User: What is the target?

Expert: It is a CENP-V/GFA domain-containing protein from Alphaproteobacteria, possibly one domain of a longer chain. The site combines largely hydrophobic strand residues with loops and short helices bearing several charged side chains.

User: Here is the target sequence: MRRARPRASLRAMSKMPQLGLIATCDCGAVTLHASGRAISMFQCACLNCQKVSGGGHSSVVLLPAEAVRVTGATKSVVRPADSGAKFTRHFCPECGTTLFAQSSRAPAFRIVPAGLFAGQNEWFAPNQLIFARSHQDWDRLAENLPRHQAYRPEASS

The starting design is an 84-residue minibinder: GKARILEILQEAQNLVDDFKKNGTNEDDAEAAFERMYEYEPQFDAEMDEAFGKEVDEDQAMDFFLALMYIQAQLVKAVEKVLAQ

This is the structural model for those sequences.
Amino acid sequence: MRRARPRASLRAMSKMPQLGLIATCDCGAVTLHASGRAISMFQCACLNCQKVSGGGHSSVVLLPAEAVRVTGATKSVVRPADSGAKFTRHFCPECGTTLFAQSSRAPAFRIVPAGLFAGQNEWFAPNQLIFARSHQDWDRLAENLPRHQAYRPEASS
Amino acid sequence: GKARILEILQEAQNLVDDFKKNGTNEDDAEAAFERMYEYEPQFDAEMDEAFGKEVDEDQAMDFFLALMYIQAQLVKAVEKVLAQ
Repeated sequence: MRRARPRASLRAMSKMPQLGLIATCDCGAVTLHASGRAISMFQCACLNCQKVSGGGHSSVVLLPAEAVRVTGATKSVVRPADSGAKFTRHFCPECGTTLFAQSSRAPAFRIVPAGLFAGQNEWFAPNQLIFARSHQDWDRLAENLPRHQAYRPEASS
Repeated sequence: GKARILEILQEAQNLVDDFKKNGTNEDDAEAAFERMYEYEPQFDAEMDEAFGKEVDEDQAMDFFLALMYIQAQLVKAVEKVLAQ
């Protein structure tokens, strides 16, 4: 039947990095403190993430809300509500750097761009790509990255 | 579909709640993680079905984050039990 029991879930989650980092937006006006264990590290190729990141995908670390403290003034933008949820992105009004995002359905989380920690993000090891059907070939990603469509590709007749 | 996604999320939460109430050792933790791991392909299949065309990206992200939160609760609960 099974040859060996997989142990990936416990080991994968227990291997998430314990952060103790401070990062600023590009101009220095806003500071984010990250202290805590990452919940997940993933990449997203949805069209919104492409537009917001300016590349072919976003790269984010998911943190508990209590692990993230921001000092300095931010502005926010809320995507127009679809059925049920509001997605809010918080950014520096002076330079435009995104500090974090949050979903109204997951208030316990902060979604932090891995790039906010530029120069100190060697710990970033994403374990999956979501919305892979929107991913572009010119955007090279790790070969061993599990890919989840989050939706079935449209069938051609 | 979306109804099945919500059922999977509830079943995963029930698994976490059961482990918090009844889990005492490494064997319980391993069993809970094996059960949780089995939900992932079911969840992915239902996500692909529900969001396979012009997708509400925000809702799909919210369902994904909900599963991540439930899994994080299990990890935290297991760490608490095994640290004793």

How are its edits judged?

Expert: Every structure and every effect on binding here is a computed prediction, not a measurement. Each trial edits the binder and is compared with the parent sequence, the best design so far.

User: If we change tyrosine 37 to alanine, aspartate 56 to threonine and alanine 72 to tryptophan, does binding suffer?

Expert: No, predicted binding improves, and this becomes the parent sequence. In binder helix 3, Ala72 touches only target Ile39, while Trp72 also reaches Pro64 and Phe109, plausibly covering more hydrophobic surface. Binder Ala37 and Thr56 rest against target Arg7 and Asp82 respectively, where their predecessors only graze the target. The pose also shifts, and no single edit can take the credit.

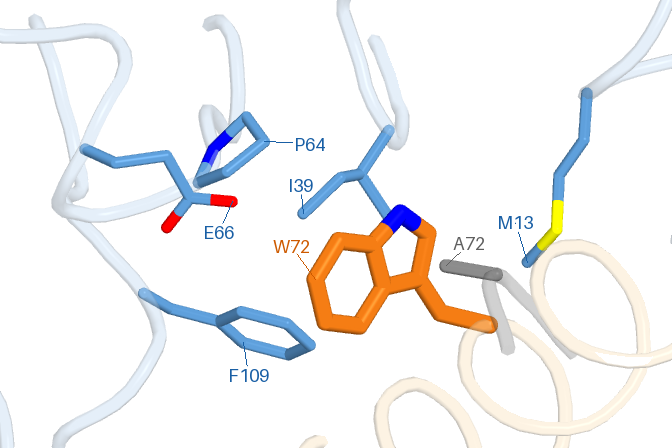
Alanine 72 to tryptophan, with the old side chain gray, the new one orange, and target residues including Ile39, Pro64 and Phe109 blue. These views use one predicted model apiece and draw its polar contacts as dashes; the description keeps to bonds found in a majority of the models.

User: Is binding impaired by alanine 37 to lysine?

Expert: No, it is predicted to be preserved, and the parent sequence stays. This helix 2 position loses its contact with target Arg7, suggesting that the contact matters little.

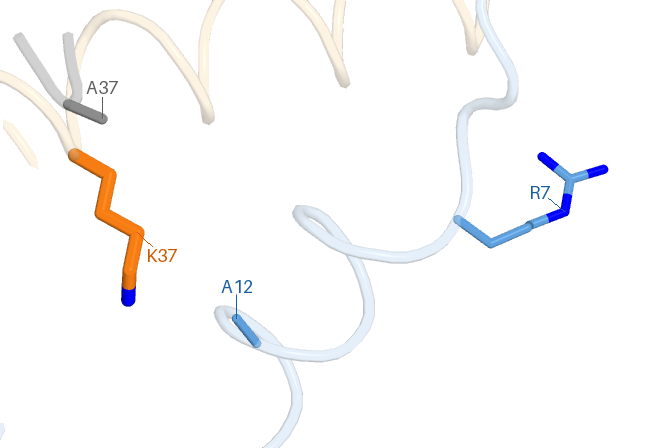
Alanine 37 to lysine, with target Arg7 and Ala12.

User: Does alanine 60 to threonine strengthen the binder's hold?

Expert: No, modelled binding stays roughly where it is, so the edit is dropped. Either side chain lies against target Phe131 from helix 3, although binder Phe51 loses its contact with that ring.

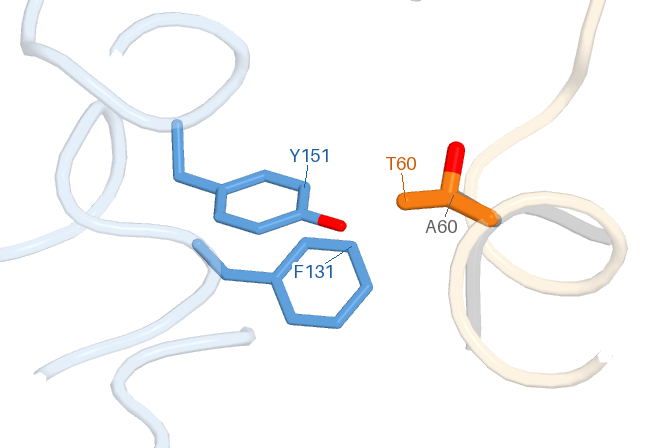
Alanine 60 to threonine, with target Phe131 and Tyr151.

User: True or false: aspartate 58 to glycine strengthens binding.

Expert: True, computed binding improves, and the edit is kept. In helix 3, Asp58 forms a salt bridge with target Arg79 but sits near the like-charged Asp82. Glycine gives up both and just brushes target Ala81, while binder Glu57 gains contacts with target Leu47 and Asn48. Relief of repulsion may contribute in this pose.

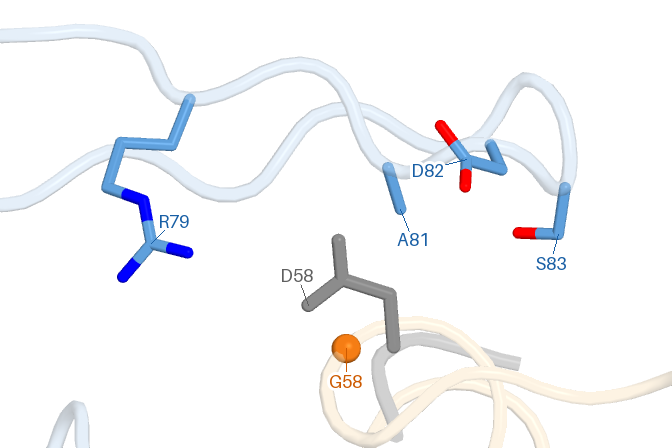
Aspartate 58 to glycine, with target Arg79, Ala81 and Asp82.

User: Would binding suffer from glutamate 30 to valine?

Expert: No, it is expected to hold steady, leaving the parent sequence unchanged. This helix 2 residue trades a salt bridge with target Arg3 for nonpolar contact with Ala4.

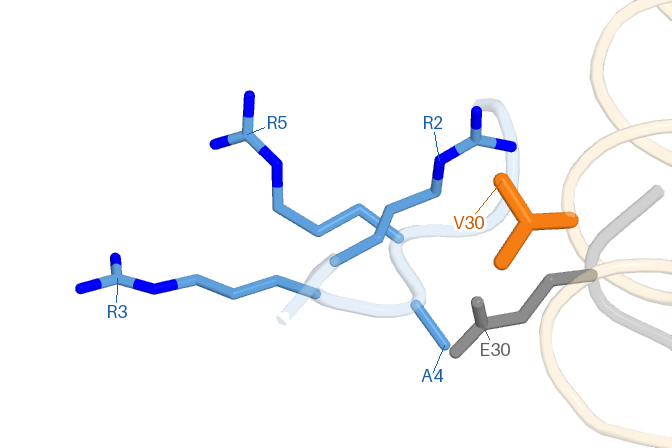
Glutamate 30 to valine, with target Arg3 and Ala4.

User: Is binding impaired by alanine 60 to glycine?

Expert: Not at all; predicted binding is enhanced, and Gly60 is carried forward. Alanine leans on target Phe131, whereas glycine only skims it and Asp82. Binder Phe51, Val55 and Asp62 gain contacts as Glu57 loses some. Removing the methyl group may let neighbours settle differently, though the tolerance of threonine argues against simple crowding.

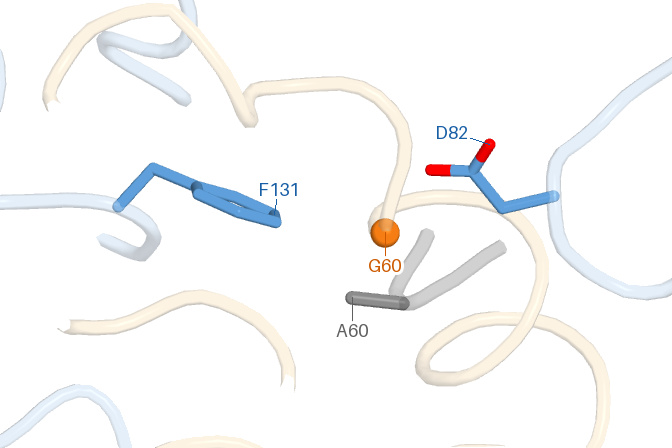
Alanine 60 to glycine, with target Asp82 and Phe131.

User: Do glutamate 40 to aspartate, glycine 60 to aspartate and tyrosine 69 to leucine together strengthen the hold?

Expert: No, modelled binding gets far weaker, and none is kept. In helix 2, the shorter Asp40 loses the salt bridge to target Arg7 and the hydrogen bond to Ser9. Binder Asp60 pairs with target Arg79 but approaches the negative Asp82. In helix 3, Leu69 retains target Ala106 and Phe109 but loses Pro107 and Ala108. The pose shifts, and any of these edits could contribute.

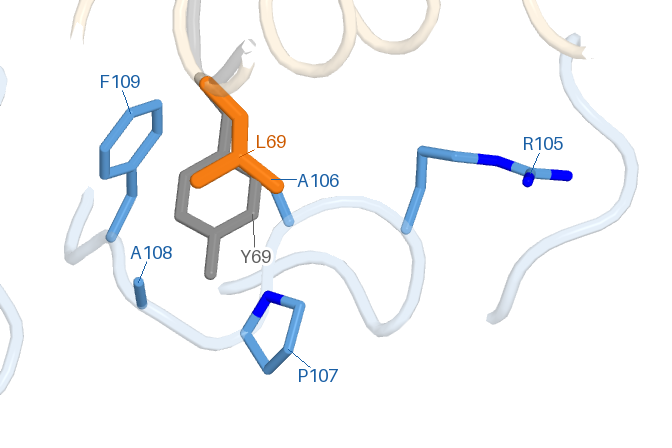
Tyrosine 69 to leucine, with target Ala106, Pro107, Ala108 and Phe109.

User: True or false: leucine 6 to lysine plus methionine 68 to isoleucine strengthens binding.

Expert: False; predicted binding weakens, so the parent sequence stays. In helix 1, Leu6 grazes target Ser83 and Arg105, and Lys6 only Ser83. In helix 3, Ile68 keeps methionine's contacts with target Met13, Ser40 and Leu62 and adds Phe109. These contacts do not explain the decline.

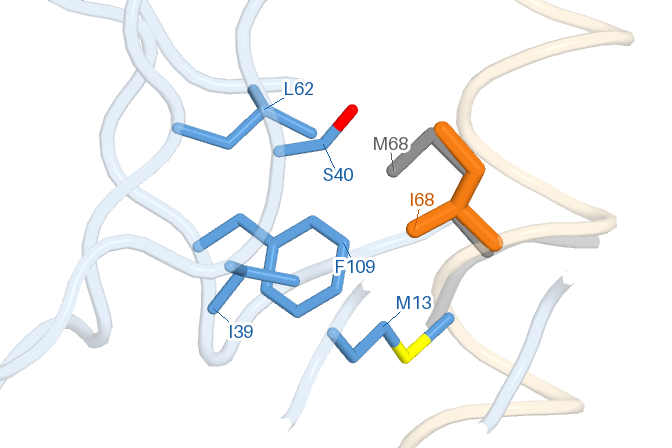
Methionine 68 to isoleucine, with target Met13, Ser40, Leu62 and Phe109.

User: If we change alanine 37 to glycine, does binding suffer?

Expert: No, it holds steady in the prediction, and Ala37 remains. Contact with target Arg7 disappears, as do binder Asp62's hydrogen bonds to target Ser83 and Ser103. A new salt bridge from binder Asp48 to target Arg133 may help compensate.

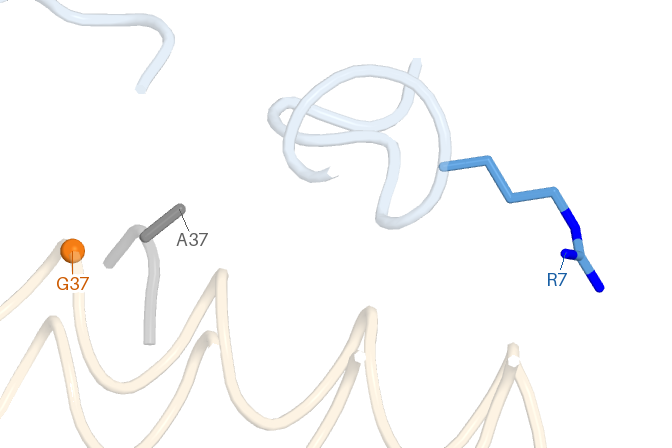
Alanine 37 to glycine, with target Arg7.

User: Is binding impaired by glutamate 26 to aspartate together with glutamate 40 to aspartate?

Expert: Yes, predicted binding is severely impaired, and both are discarded. In the parent sequence, Glu26 has no stable partner, while Glu40 engages target Arg7 and Ser9. The variant cannot be placed reliably on the target, so its contacts are unknown.

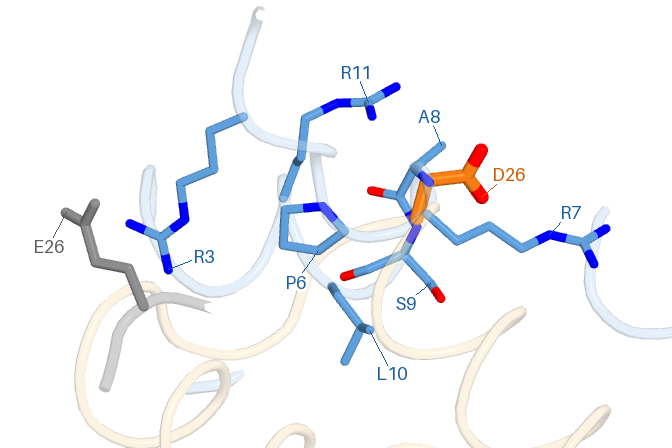
Glutamate 26 to aspartate, overlaid on the parent sequence's pose, with target Arg3, Arg7 and Ser9.

User: Do threonine 56 to isoleucine and glutamine 59 to tyrosine strengthen the hold?

Expert: No, computed binding is about the same, and neither is adopted. In the binder's loop, Ile56 meets target Cys46 and Phe131, where threonine only brushes Leu47. In helix 3, position 59 switches from target Asp82 to Ala81. The extra hydrophobic bulk brings no evident net benefit.

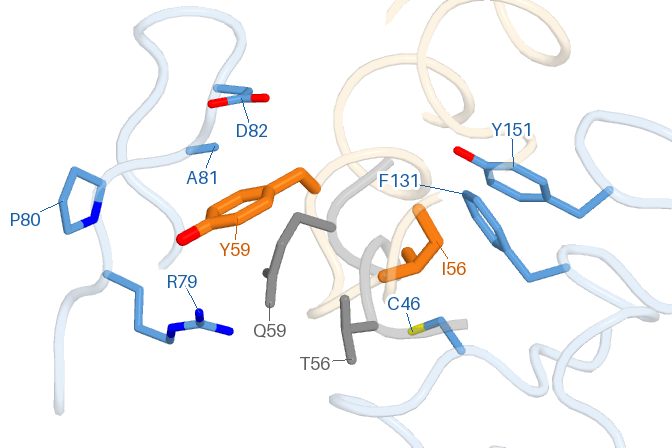
Threonine 56 to isoleucine and glutamine 59 to tyrosine, with target Cys46, Ala81, Asp82 and Phe131.

User: True or false: glutamate 26 to aspartate alone strengthens binding.

Expert: False; predicted binding is essentially unchanged, and Glu26 stays. Neither side chain makes a lasting target contact from helix 2. This trial suggests that the earlier pair's large loss comes from Asp40, alone or in combination.

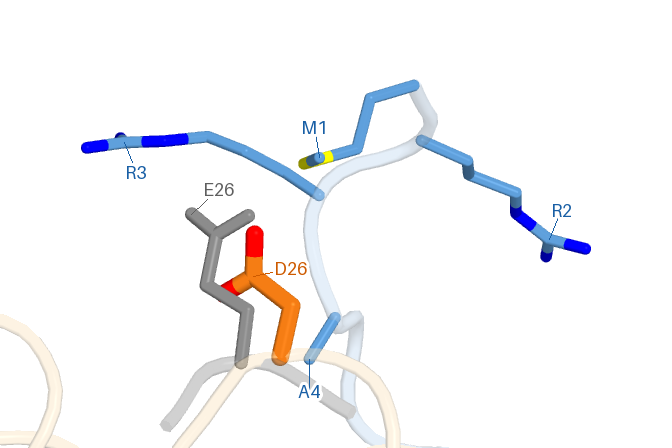
Glutamate 26 to aspartate, with target Arg2, Arg3 and Ala4.

User: Would binding suffer from glutamate 40 to phenylalanine?

Expert: No, it is expected to hold steady, and the parent sequence stands. Phe40 gives up target Arg7 and Ser9 and lies against Pro153. The salt bridge thus seems replaceable; aspartate may fare badly because it loses those contacts and supplies no substitute.

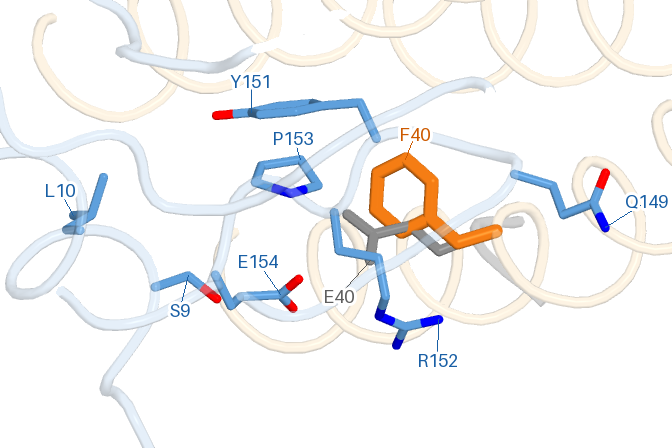
Glutamate 40 to phenylalanine, with target Ser9 and Pro153.

User: Is binding impaired by glycine 58 to aspartate with methionine 68 to isoleucine?

Expert: Not at all; modelled binding is enhanced, and both enter the parent sequence. The pose shifts, and Asp58, unlike the lightly touching glycine, forms a salt bridge with target Arg79 and a hydrogen bond to Asp82's backbone, despite their like charges. Binder Thr56 also hydrogen-bonds to target Asp82. Binder Ile68 rests on target Phe109 instead of methionine's partners Met13, Ser40 and Leu62. Both residues appear in less favored designs in earlier trials, so their value probably depends on the surrounding sequence and pose.

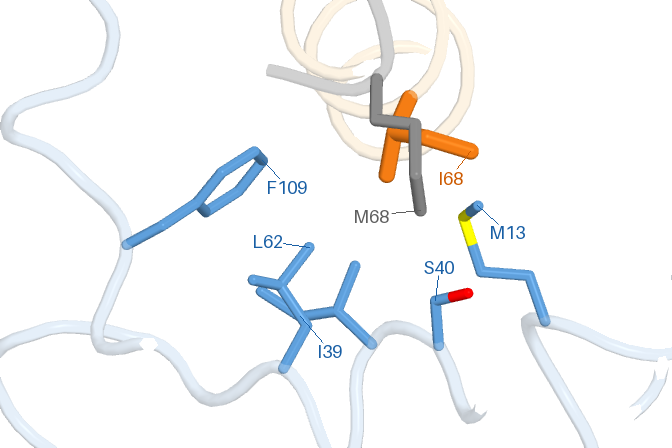
Methionine 68 to isoleucine, with target Met13, Ser40, Leu62 and Phe109.

User: Does glutamate 30 to aspartate strengthen the hold?

Expert: No, predicted binding stays roughly level, and Glu30 remains. The shorter side chain lets go of target Arg7, which pairs with binder Glu40 instead, perhaps offsetting the loss.

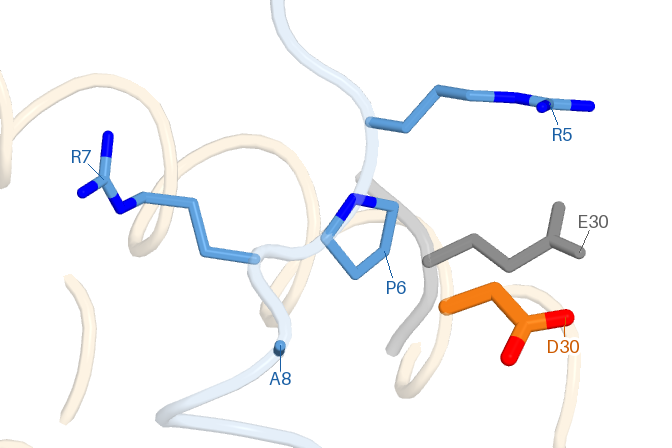
Glutamate 30 to aspartate, with target Pro6 and Arg7.

User: True or false: isoleucine 68 to alanine strengthens binding.

Expert: False; computed binding gets weaker, so Ile68 stays. Alanine still touches target Phe109, but binder Trp72 loses target Met13. The smaller side chain probably fills this hydrophobic region less well.

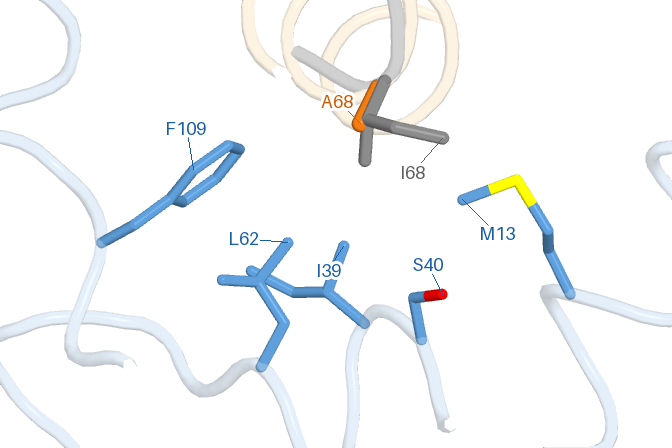
Isoleucine 68 to alanine, with target Met13, Leu62 and Phe109.

User: Would binding suffer from aspartate 27 to asparagine?

Expert: No, it is predicted to hold steady, and the parent sequence is retained. Neither residue consistently touches the target from helix 2, so this charge appears unimportant to the interface.

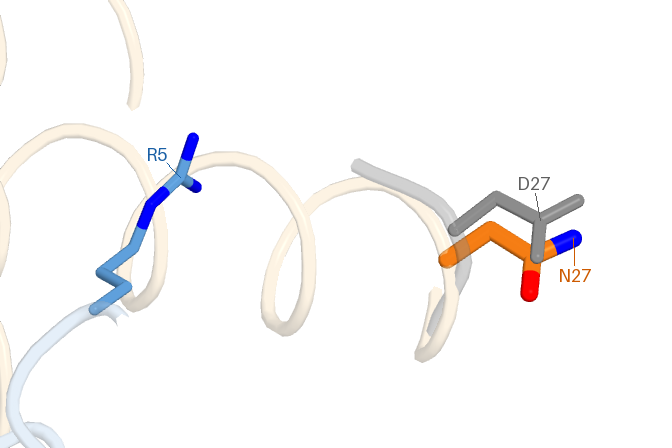
Aspartate 27 to asparagine, with target Arg5.

User: Which design ranks best overall?

Expert: It is the current parent sequence: GKARILEILQEAQNLVDDFKKNGTNEDDAEAAFERMAEYEPQFDAEMDEAFGKEVTEDQGMDFFLALIYIQWQLVKAVEKVLAQ

It differs from the start by Ala37, Thr56, Gly60, Ile68 and Trp72. Its predicted binding is far better, and its interface is modelled with confidence.

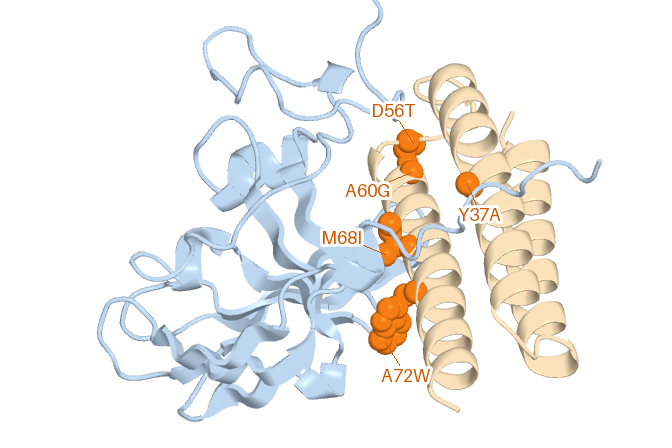
The whole final complex, with the target pale blue, the binder pale orange, and side chains that differ from the start as orange spheres.

User: What does this target want from a binder?

Expert: The predictions favor a hydrophobic face on helix 3. Binder Met61 and Phe64 cover the area around target Ile130, while binder Leu65, Ile68, Tyr69 and Trp72 gather around target Phe109. Isoleucine is favored over alanine at 68, and glycine does best at 60. Support for aromatic rings at 69 and 72 comes only from combined edits, and positions 61, 64 and 65 are untested.

Polar contacts border that face: binder Thr56 with target Asp82, Glu57 with target Ser134, and Asp62 with target Ser83 and Arg105. Binder Asp58 pairs with target Arg79, although glycine is favored there in another background.

Binder positions 26, 27, 30 and 37 tolerate the single edits tried. The predictions argue against alanine at 68, the pairing of Lys6 with Ile68, and above all the combinations containing aspartate at 40.